The starting design is an antibody Fv that sits against a mostly looped surface of an addiction module toxin of the RelE/StbE family, from Hyphomicrobiales.

Target: MRIVWTHHYLIELASIGDYIGQHNPRAAARIVNDIHSKTTRLLSANPFIGRIGEIKGTRELVISGTPYIVAYRVKDTQIEVLFVQHGAREWPDDA

Starting design: VH: EVQLVQSGAEVKKPGSSVKVSCKASGGTSKYYADSWVRQAPGQGLEWMGVIYNLNGVTNYAQKFQGRVTITADESTSTAYMELSSLRSEDTAVYYCARIDQRRPGDAFDYWGQGTLVTVSS VL: NFMLTQPHSVSESPGKTVTISCTRSSGSIGRQYVQWYQQRPGSAPTTVIYEDNKRASGVPDRFSGSIDSSSNSASLTISGLKTEDEADYYCQSFDTSLQAWVFGGGTKLTVL

This is the structural model for those sequences.
């Protein structure tokens, strides 16, 4: 099943890299690559691995080792990766 | 077409456990999730939990957390629901229901015939 | 963490139209799909509507589903009512915070 990377996802991924890279360029590169490569690998192997997303018709892939969640949609012939965002659940609730 | 056949009715004593089976026919379970729903006499439908057959992940309703265990055996296309520490209010018909995860609506597309569990002293 | 509220019972004569409501207590009804199930006495539930307004296979076109964002509710409408439509009807949606399915309390439809 083919993966289609939306413009919105690519812009948000780049923004994550820019935000982190202001103070830690090596961490920025690692995080950006980690998000993109894990999304590619996991969705290629298991399109339905993500949980049911906040928006109907979408699924959400929690990227292990990062605070980021990738939203995507499974279509008949392709997977559409819609956006990436910081997951609120990655922060301590008791802080 | 998927058919779900459940194990037969059971009579149990308070404090015991029950394990209900749900055997699927007609294909691979890979893209399905199996949910369990109960219905007490004269009452509505109550969702208990789900297993996602792709990765074995489970999720349970808070009410049943700690008492319910849902498992699956891929080789026999059979899901199981085990409810422990039974009480009289657990008397109900227990349904398995199957969700085709390839569809966006996540409807319960197929239902088993139901299994009556009676908890009485 | 929401509830789906349905009327406990509705009744109507054969040939008429009945509407069964399903009101979501918190969060928007429109953010997740709504399903409708029919349960005849002594039988397992069966799907009649999925994805808000799509009929399951074999369901007559006199059954329809709709969403009303202004009242935060879904509706099941049965036109040309038949005695065979006498059953319990349940709406269902999904709670993304709990990753759990939620059923409405059910509506008993009586056809007089």
């Amino acid at each position: 099943m083919r993966i289609v990377w939306t413009h919105h996802y690519l812009i948000e991924l780049a923004s994550i890299g820019d935000y982190i890279g202001q103070h830690n360029p090596r961490a920025a590169a690692r995080i950006v690559n980690d998000i993109h490569s894990k999304t590619t690998r996991l969705l290629s192997a298991n399109p339905f691995i993500g949980r049911i997303g906040e928006i109907k018709g979408t699924r959400e892939l929690v990227i292990s080792g990062t605070p980021y969640i990738v939203a995507y949609r499974v279509k008949d012939t392709q997977i559409e990766v819609l956006f990436v965002q910081h997951g609120a659940r990655e922060w301590p609730d008791d802080a | 077409e998927v058919q779900l056949v459940q194990s037969g009715a059971e009579v149990k004593k308070p404090g015991s456990s029950v394990k209900v089976s749900c055997k699927a026919s007609g294909g691979t379970s890979k893209y399905y999730a199996d949910s369990w729903v109960r219905q007490a006499p004269g009452q509505g439908l109550e969702w208990m939990g789900v297993i996602y057959n792709l990765n074995g992940v489970t999720n349970y309703a808070q009410k049943f957390q700690g008492r319910v265990t849902i498992t699956a055996d891929e080789s026999t296309s059979t899901a199981y629901m085990e409810l422990s520490s039974l009480r009289s209010e657990d008397t109900a018909v227990y349904y398995c229901a199957r969700i085709d995860q390839r569809r966006p609506g996540d409807a319960f597309d197929y239902w088993g015939q139901g299994t009556l569990v009676t908890v009485s002293s | 963490n929401f509830m789906l509220t349905q009327p406990h019972s509705v009744s109507e004569s054969p040939g008429k139209t009945v509407t069964i409501s399903c009101t979501r207590s918190s969060g928007s009804i429109g953010r997740q799909y709504v399903q409708w199930y029919q349960q005849r006495p002594g039988s397992a539930p069966t799907t009649v509507i999925y994805e808000d307004n799509k009929r399951a296979s074999g369901v007559p076109d006199r059954f329809s589903g709709s969403i009303d964002s202004s009242s935060n509710s879904a509706s099941l409408t049965i036109s040309g009512l038949k005695t065979e439509d006498e059953a319990d009807y349940y709406c269902q949606s999904f709670d993304t915070s709990l990753q759990a399915w939620v059923f409405g309390g059910g509506t008993k439809l009586t056809v007089l």

All structures and binding outcomes here are computed predictions, not measurements. Numbering runs sequentially along each chain.

Heavy-chain Y31 and R102 rest against target F48, heavy-chain L54 touches target N46 and I49, and heavy-chain Q101 makes a backbone hydrogen bond to target R59. Heavy-chain D106 and light-chain F94 and W101 gather around target I52. Target K56 meets light-chain Y33, D52 and the backbone of G30 and R31, while light-chain Q32, T96 and Q99 hydrogen-bond along target I52 to E54. This is the first baseline.

Is this binder improved by heavy-chain Q101E?

Result: It appears so in the model. Glutamate keeps the backbone hydrogen bond to target R59 and adds a salt bridge with it, so pairing opposite charges probably explains the gain. The edit joins the baseline.

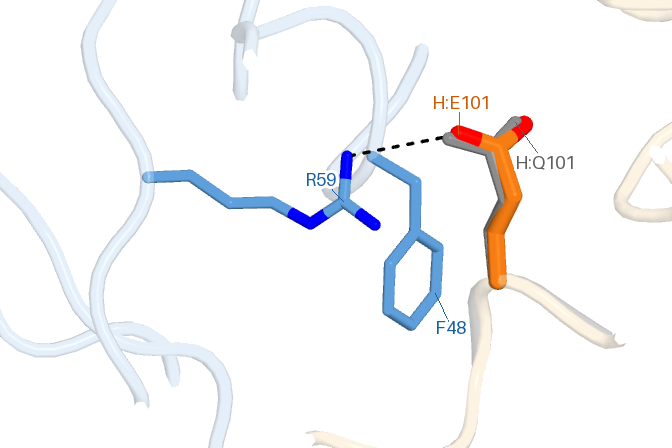
Heavy-chain Q101E beside target F48 and R59, with the old side chain gray, the new one orange and target residues blue. Dashes in these pictures mark polar contacts in a single prediction; the description keeps to bonds found in a majority of the models.

Does light-chain F94M + Q99N make a stronger binder, a weaker binder, or no change?

Result: A far weaker binder is predicted. In the baseline, light-chain F94 touches target I52, while light-chain Q99 lies against target R51 and hydrogen-bonds to the I52 backbone. A shorter amide and the loss of a rigid ring may spoil that fit, but the model cannot place this design reliably.

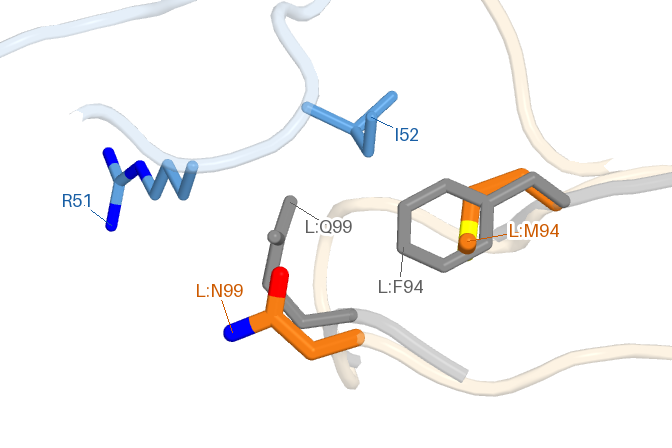
Light-chain F94M + Q99N beside target R51 and I52.

In which direction does heavy-chain Y31S + light-chain R31Y push binding?

Result: Sharply downward, by prediction. The edits remove a ring that rests on target F48 and an arginine that, in the baseline, pairs with target D93 and shares a backbone hydrogen bond with target K56. No trustworthy pose emerges, and either edit could be responsible.

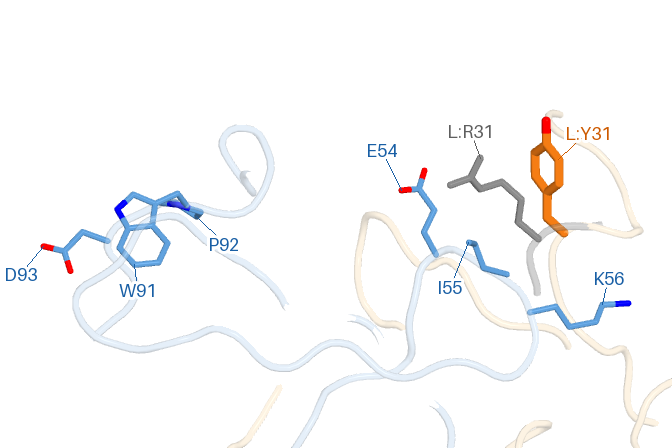
Light-chain R31Y with target E54, I55, K56, W91, P92 and D93.

Is the binder improved by light-chain R31F + D52Y?

Result: It appears not; predicted binding worsens greatly. Uncharged rings replace the salt-bridge partners of target D93 and K56. Losing those charge pairs is a plausible cause, though the new pose is too uncertain to interpret.

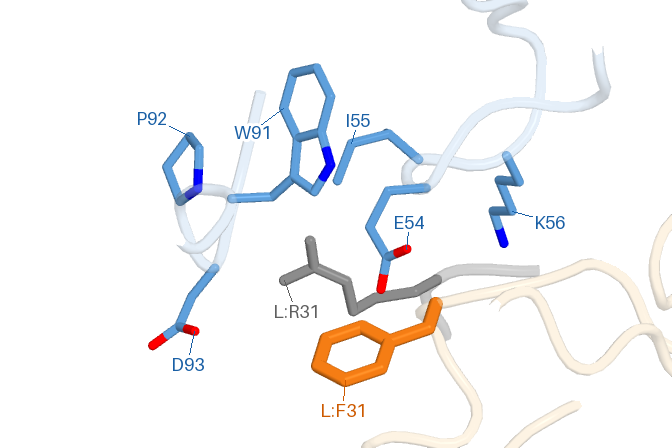
Light-chain R31F, laid onto the baseline pose, with target E54, I55, K56, W91, P92 and D93.

Where does light-chain Y33P belong: stronger, weaker, or no change?

Result: Essentially no predicted change. Proline touches target K56 as tyrosine does, although the pose shifts and heavy-chain D106 leaves target I52. An aromatic ring seems dispensable here, and the baseline stands.

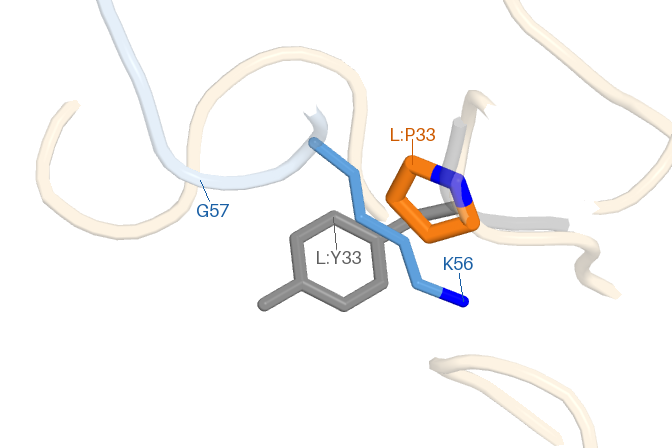
Light-chain Y33P beside target K56 and G57.

Which way does heavy-chain D106Q + light-chain Y33F move binding?

Result: Upward, in the model. Glutamine stays against target I52 but gives up the salt bridge that aspartate makes with target R59 in the baseline. Phenylalanine keeps the target K56 contact without a hydroxyl, and heavy-chain L54 regains contact with target I49. This design alone cannot divide the credit, and both edits join the baseline.

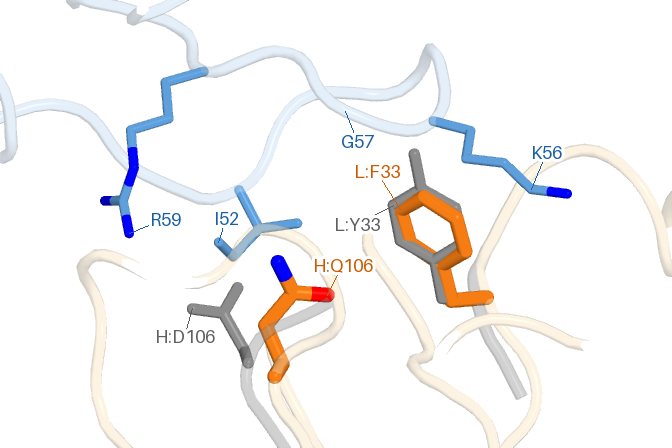
Heavy-chain D106Q + light-chain Y33F with target I52, K56, G57 and R59.

Does heavy-chain R102S improve the binder?

Result: It appears not; predicted binding hardly changes. Serine still meets target F48. Heavy-chain Y31 picks up target N46 and P47 while heavy-chain L54 loses target I49, perhaps an even trade. The baseline keeps arginine.

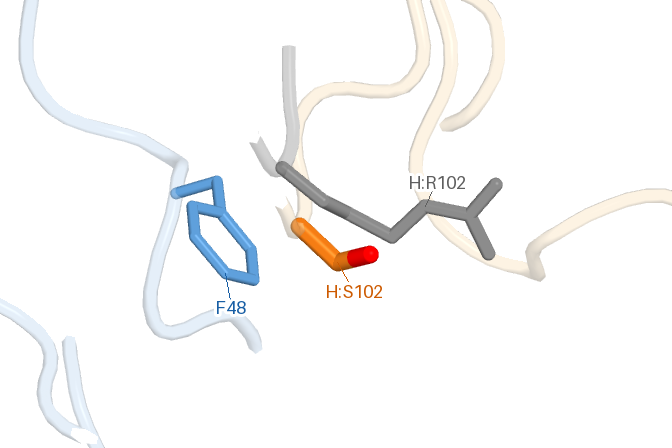
Heavy-chain R102S beside target F48.

Is the design with light-chain F94L stronger, weaker, or unchanged?

Result: About unchanged, by prediction. Leucine takes over the nonpolar contact with target I52, which seems sufficient even though light-chain G30 and R31 lose their backbone hydrogen bonds to target K56. The edit is not kept.

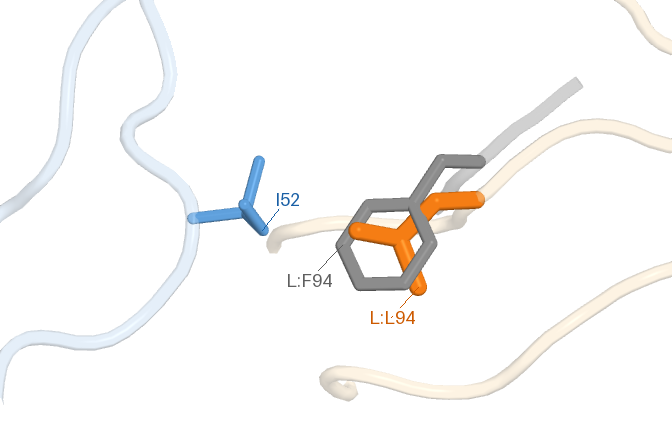
Light-chain F94L beside target I52.

In which direction does light-chain G30Q + F33L push binding?

Result: Downward, as computed. Glutamine preserves glycine's backbone hydrogen bond to target K56, and leucine still lies against that lysine. The contacts do not explain the drop.

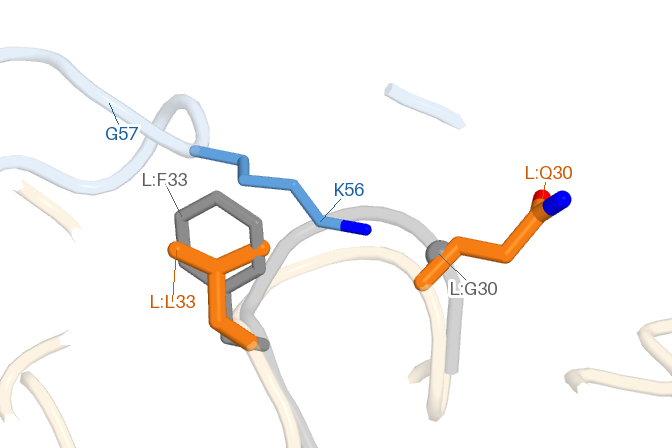
Light-chain G30Q + F33L beside target K56 and G57.

Is the binder improved by heavy-chain E101Y?

Result: It appears not; modelled binding stays about level. Tyrosine loses the salt bridge to target R59, but lies against target F48 and R59 and hydrogen-bonds to R59 and the target G50 backbone. These contacts may make up for the missing charge. Glutamate stays in the baseline.

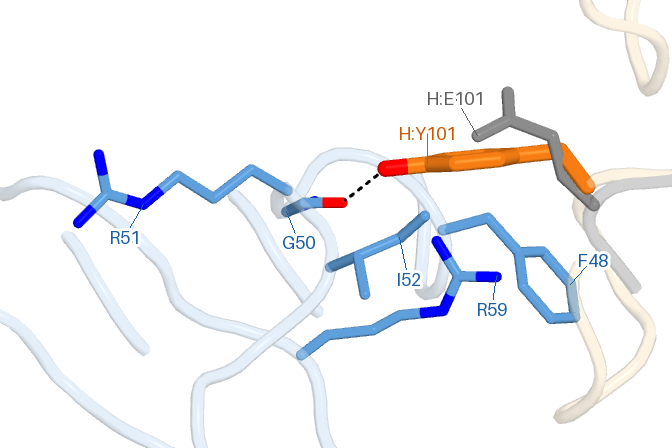
Heavy-chain E101Y with target F48, G50, R51, I52 and R59.

Does heavy-chain Q106D give a stronger binder, a weaker one, or no change?

Result: A weaker binder is predicted. Aspartate keeps the target I52 contact and restores the salt bridge with target R59, so an extra salt bridge is no guarantee of a gain. This reversal isolates the benefit of glutamine, perhaps because a charge is costly to bury beside nonpolar I52.

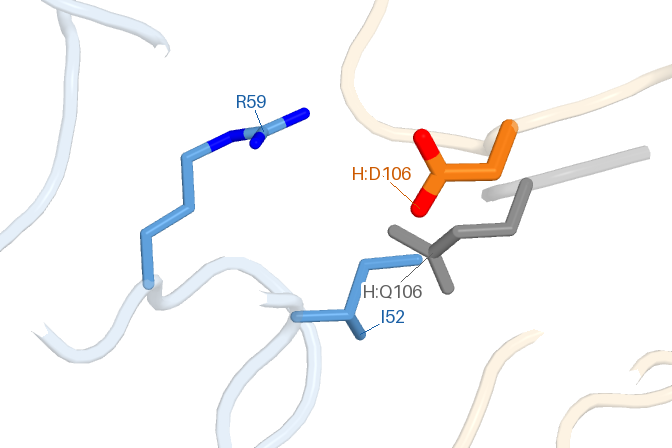
Heavy-chain Q106D beside target I52 and R59.

Which way does light-chain F33N send binding?

Result: Downward, in the prediction. Phenylalanine lies against target K56, whereas asparagine only grazes it. A small polar group probably covers the lysine's hydrocarbon stem poorly.

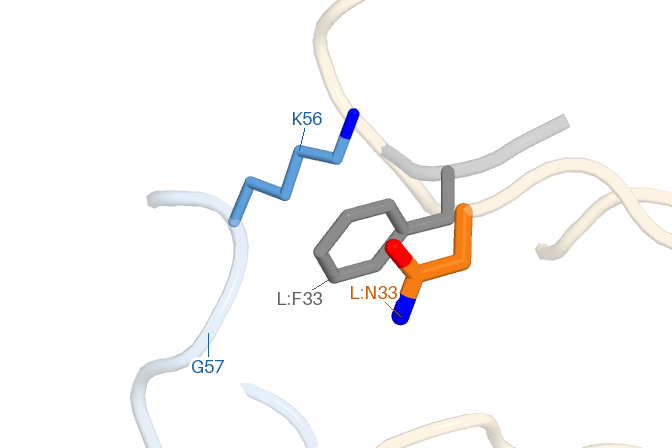
Light-chain F33N beside target K56 and G57.

Does heavy-chain R102E improve the binder?

Result: It appears not; the prediction is much the same. Contact with target F48 survives, while heavy-chain L54 loses target N46 and I49. Charge at heavy-chain position 102 seems to matter little, and the baseline stands.

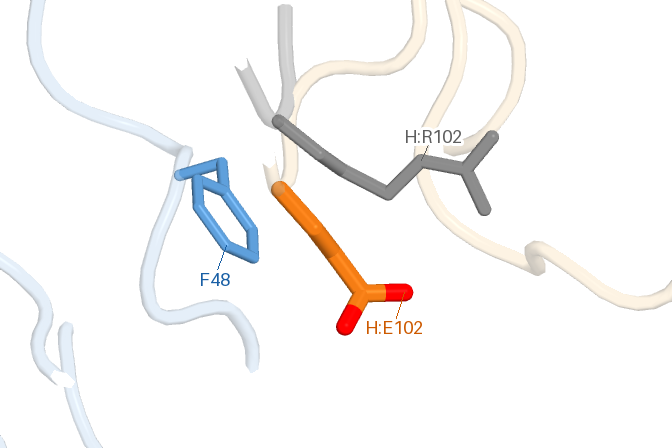
Heavy-chain R102E beside target F48.

Where does heavy-chain A107I belong: stronger, weaker, or no change?

Result: Stronger, according to the model. Neither alanine nor isoleucine has a lasting contact with the target, but light-chain Q99 now also presses against target I52. The bulkier side chain may act indirectly by shaping the binding loops. The edit joins the baseline.

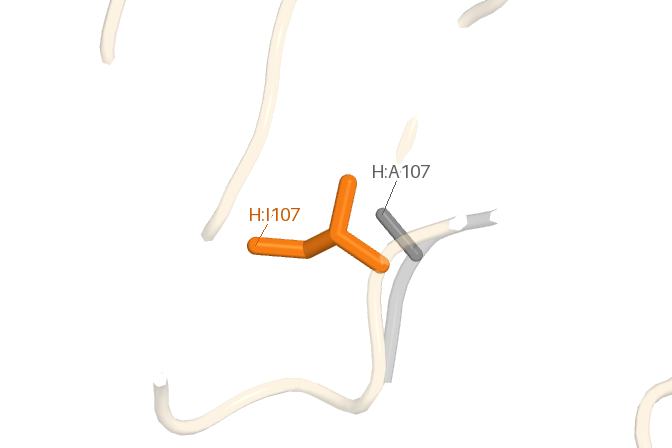
Heavy-chain A107I, with no target residue near enough to draw.

In which direction does heavy-chain L54N + light-chain L98S push binding?

Result: Nowhere much; predicted binding stays put. Asparagine only brushes target N46, where leucine sits more snugly, and light-chain position 98 has no persistent contact either way. Light-chain Q99 loses its packing against target I52. Possibly in compensation, heavy-chain K30 hydrogen-bonds to the target A45 backbone and light-chain R31 forms a salt bridge with target E54. Neither edit is kept.

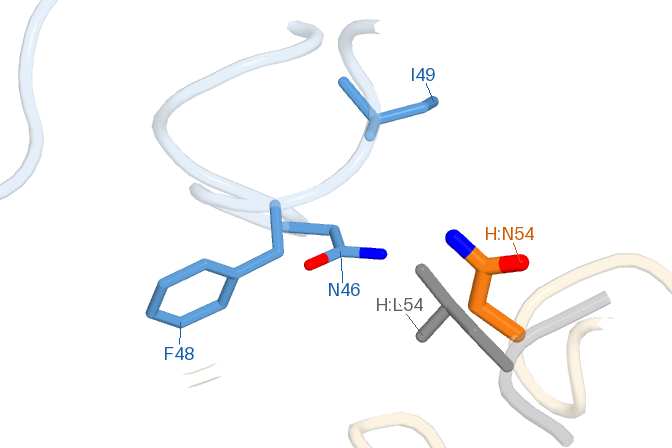
Heavy-chain L54N with target N46, F48 and I49.

Is the binder improved by heavy-chain R102L?

Result: It appears not; predicted binding worsens. Leucine meets target F48, as arginine, serine and glutamate do. The contacts leave the decline unexplained, but being nonpolar is evidently not enough here.

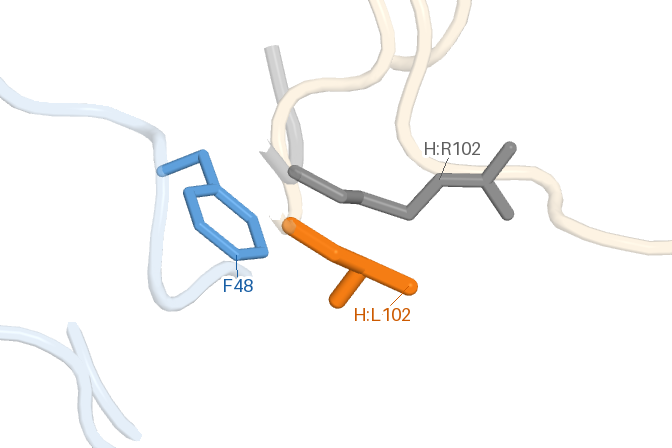
Heavy-chain R102L beside target F48.

Does heavy-chain R102W + light-chain D52E make a stronger binder, a weaker one, or no change?

Result: A stronger binder is predicted. Tryptophan keeps the target F48 contact and extends to target M1 and V74, a nonpolar patch that plausibly suits its broad ring. Glutamate preserves the salt bridge with target K56, while light-chain R31 loses its backbone hydrogen bond there. Either edit could supply the gain, and both join the baseline.

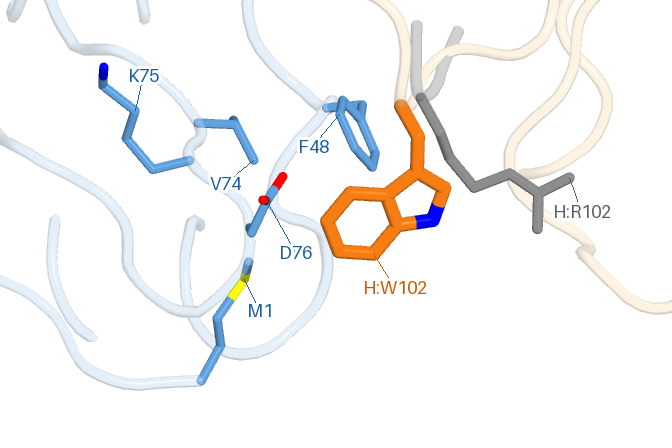
Heavy-chain R102W with target M1, F48, V74, K75 and D76.

Which way does light-chain F33E move binding?

Result: Downward, in the model. Glutamate still touches target K56 but forms no salt bridge. With light-chain E52 already pairing with that lysine, position 33 probably serves better as nonpolar cover, which would also fit the tolerance for proline.

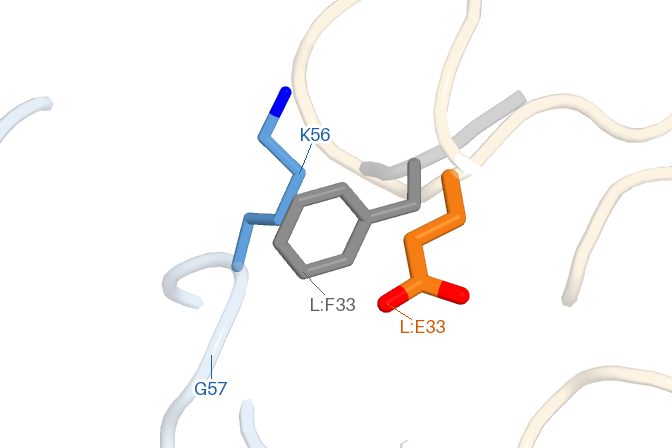
Light-chain F33E beside target K56 and G57.

The best design carries heavy-chain Q101E + R102W + D106Q + A107I and light-chain Y33F + D52E, and is predicted to bind far better than the start.

Final design: VH: EVQLVQSGAEVKKPGSSVKVSCKASGGTSKYYADSWVRQAPGQGLEWMGVIYNLNGVTNYAQKFQGRVTITADESTSTAYMELSSLRSEDTAVYYCARIDEWRPGQIFDYWGQGTLVTVSS VL: NFMLTQPHSVSESPGKTVTISCTRSSGSIGRQFVQWYQQRPGSAPTTVIYEENKRASGVPDRFSGSIDSSSNSASLTISGLKTEDEADYYCQSFDTSLQAWVFGGGTKLTVL

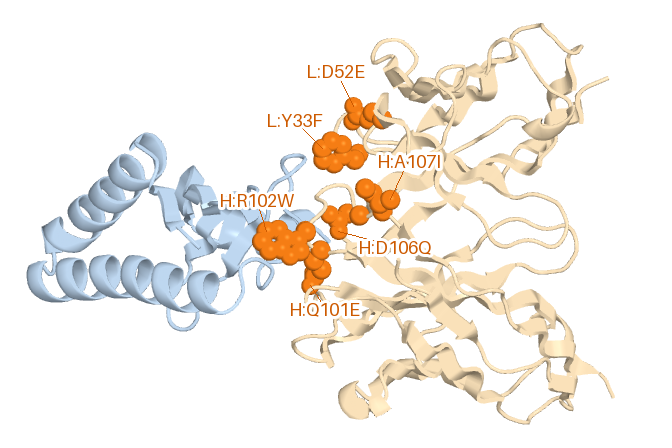
The final complex, with the target pale blue, the binder pale orange and side chains that differ from the start as orange spheres.

Around target F48, the predictions favor rings at heavy-chain 31 and 102, with tryptophan at 102 also reaching target M1 and V74, though neither ring is tested alone. Target R59 is well served by glutamate at heavy-chain 101, with tyrosine about as good. Target I52 suits uncharged neighbors: glutamine at heavy-chain 106, phenylalanine or leucine at light-chain 94, and light-chain Q99 reaching its backbone. Isoleucine is favored at heavy-chain 107 despite having no steady contact. Target K56 suits an acid at light-chain 52 and phenylalanine at light-chain 33, while light-chain Q32 and T96 supply hydrogen bonds along target G53 and E54.

The predictions disfavor aspartate at heavy-chain 106, leucine at heavy-chain 102, and asparagine or glutamate at light-chain 33, as well as light-chain G30Q + F33L. The largest predicted losses come from paired edits that replace light-chain F94 and Q99 together, or that put a ring at light-chain 31 while removing either heavy-chain Y31 or the acid at light-chain 52.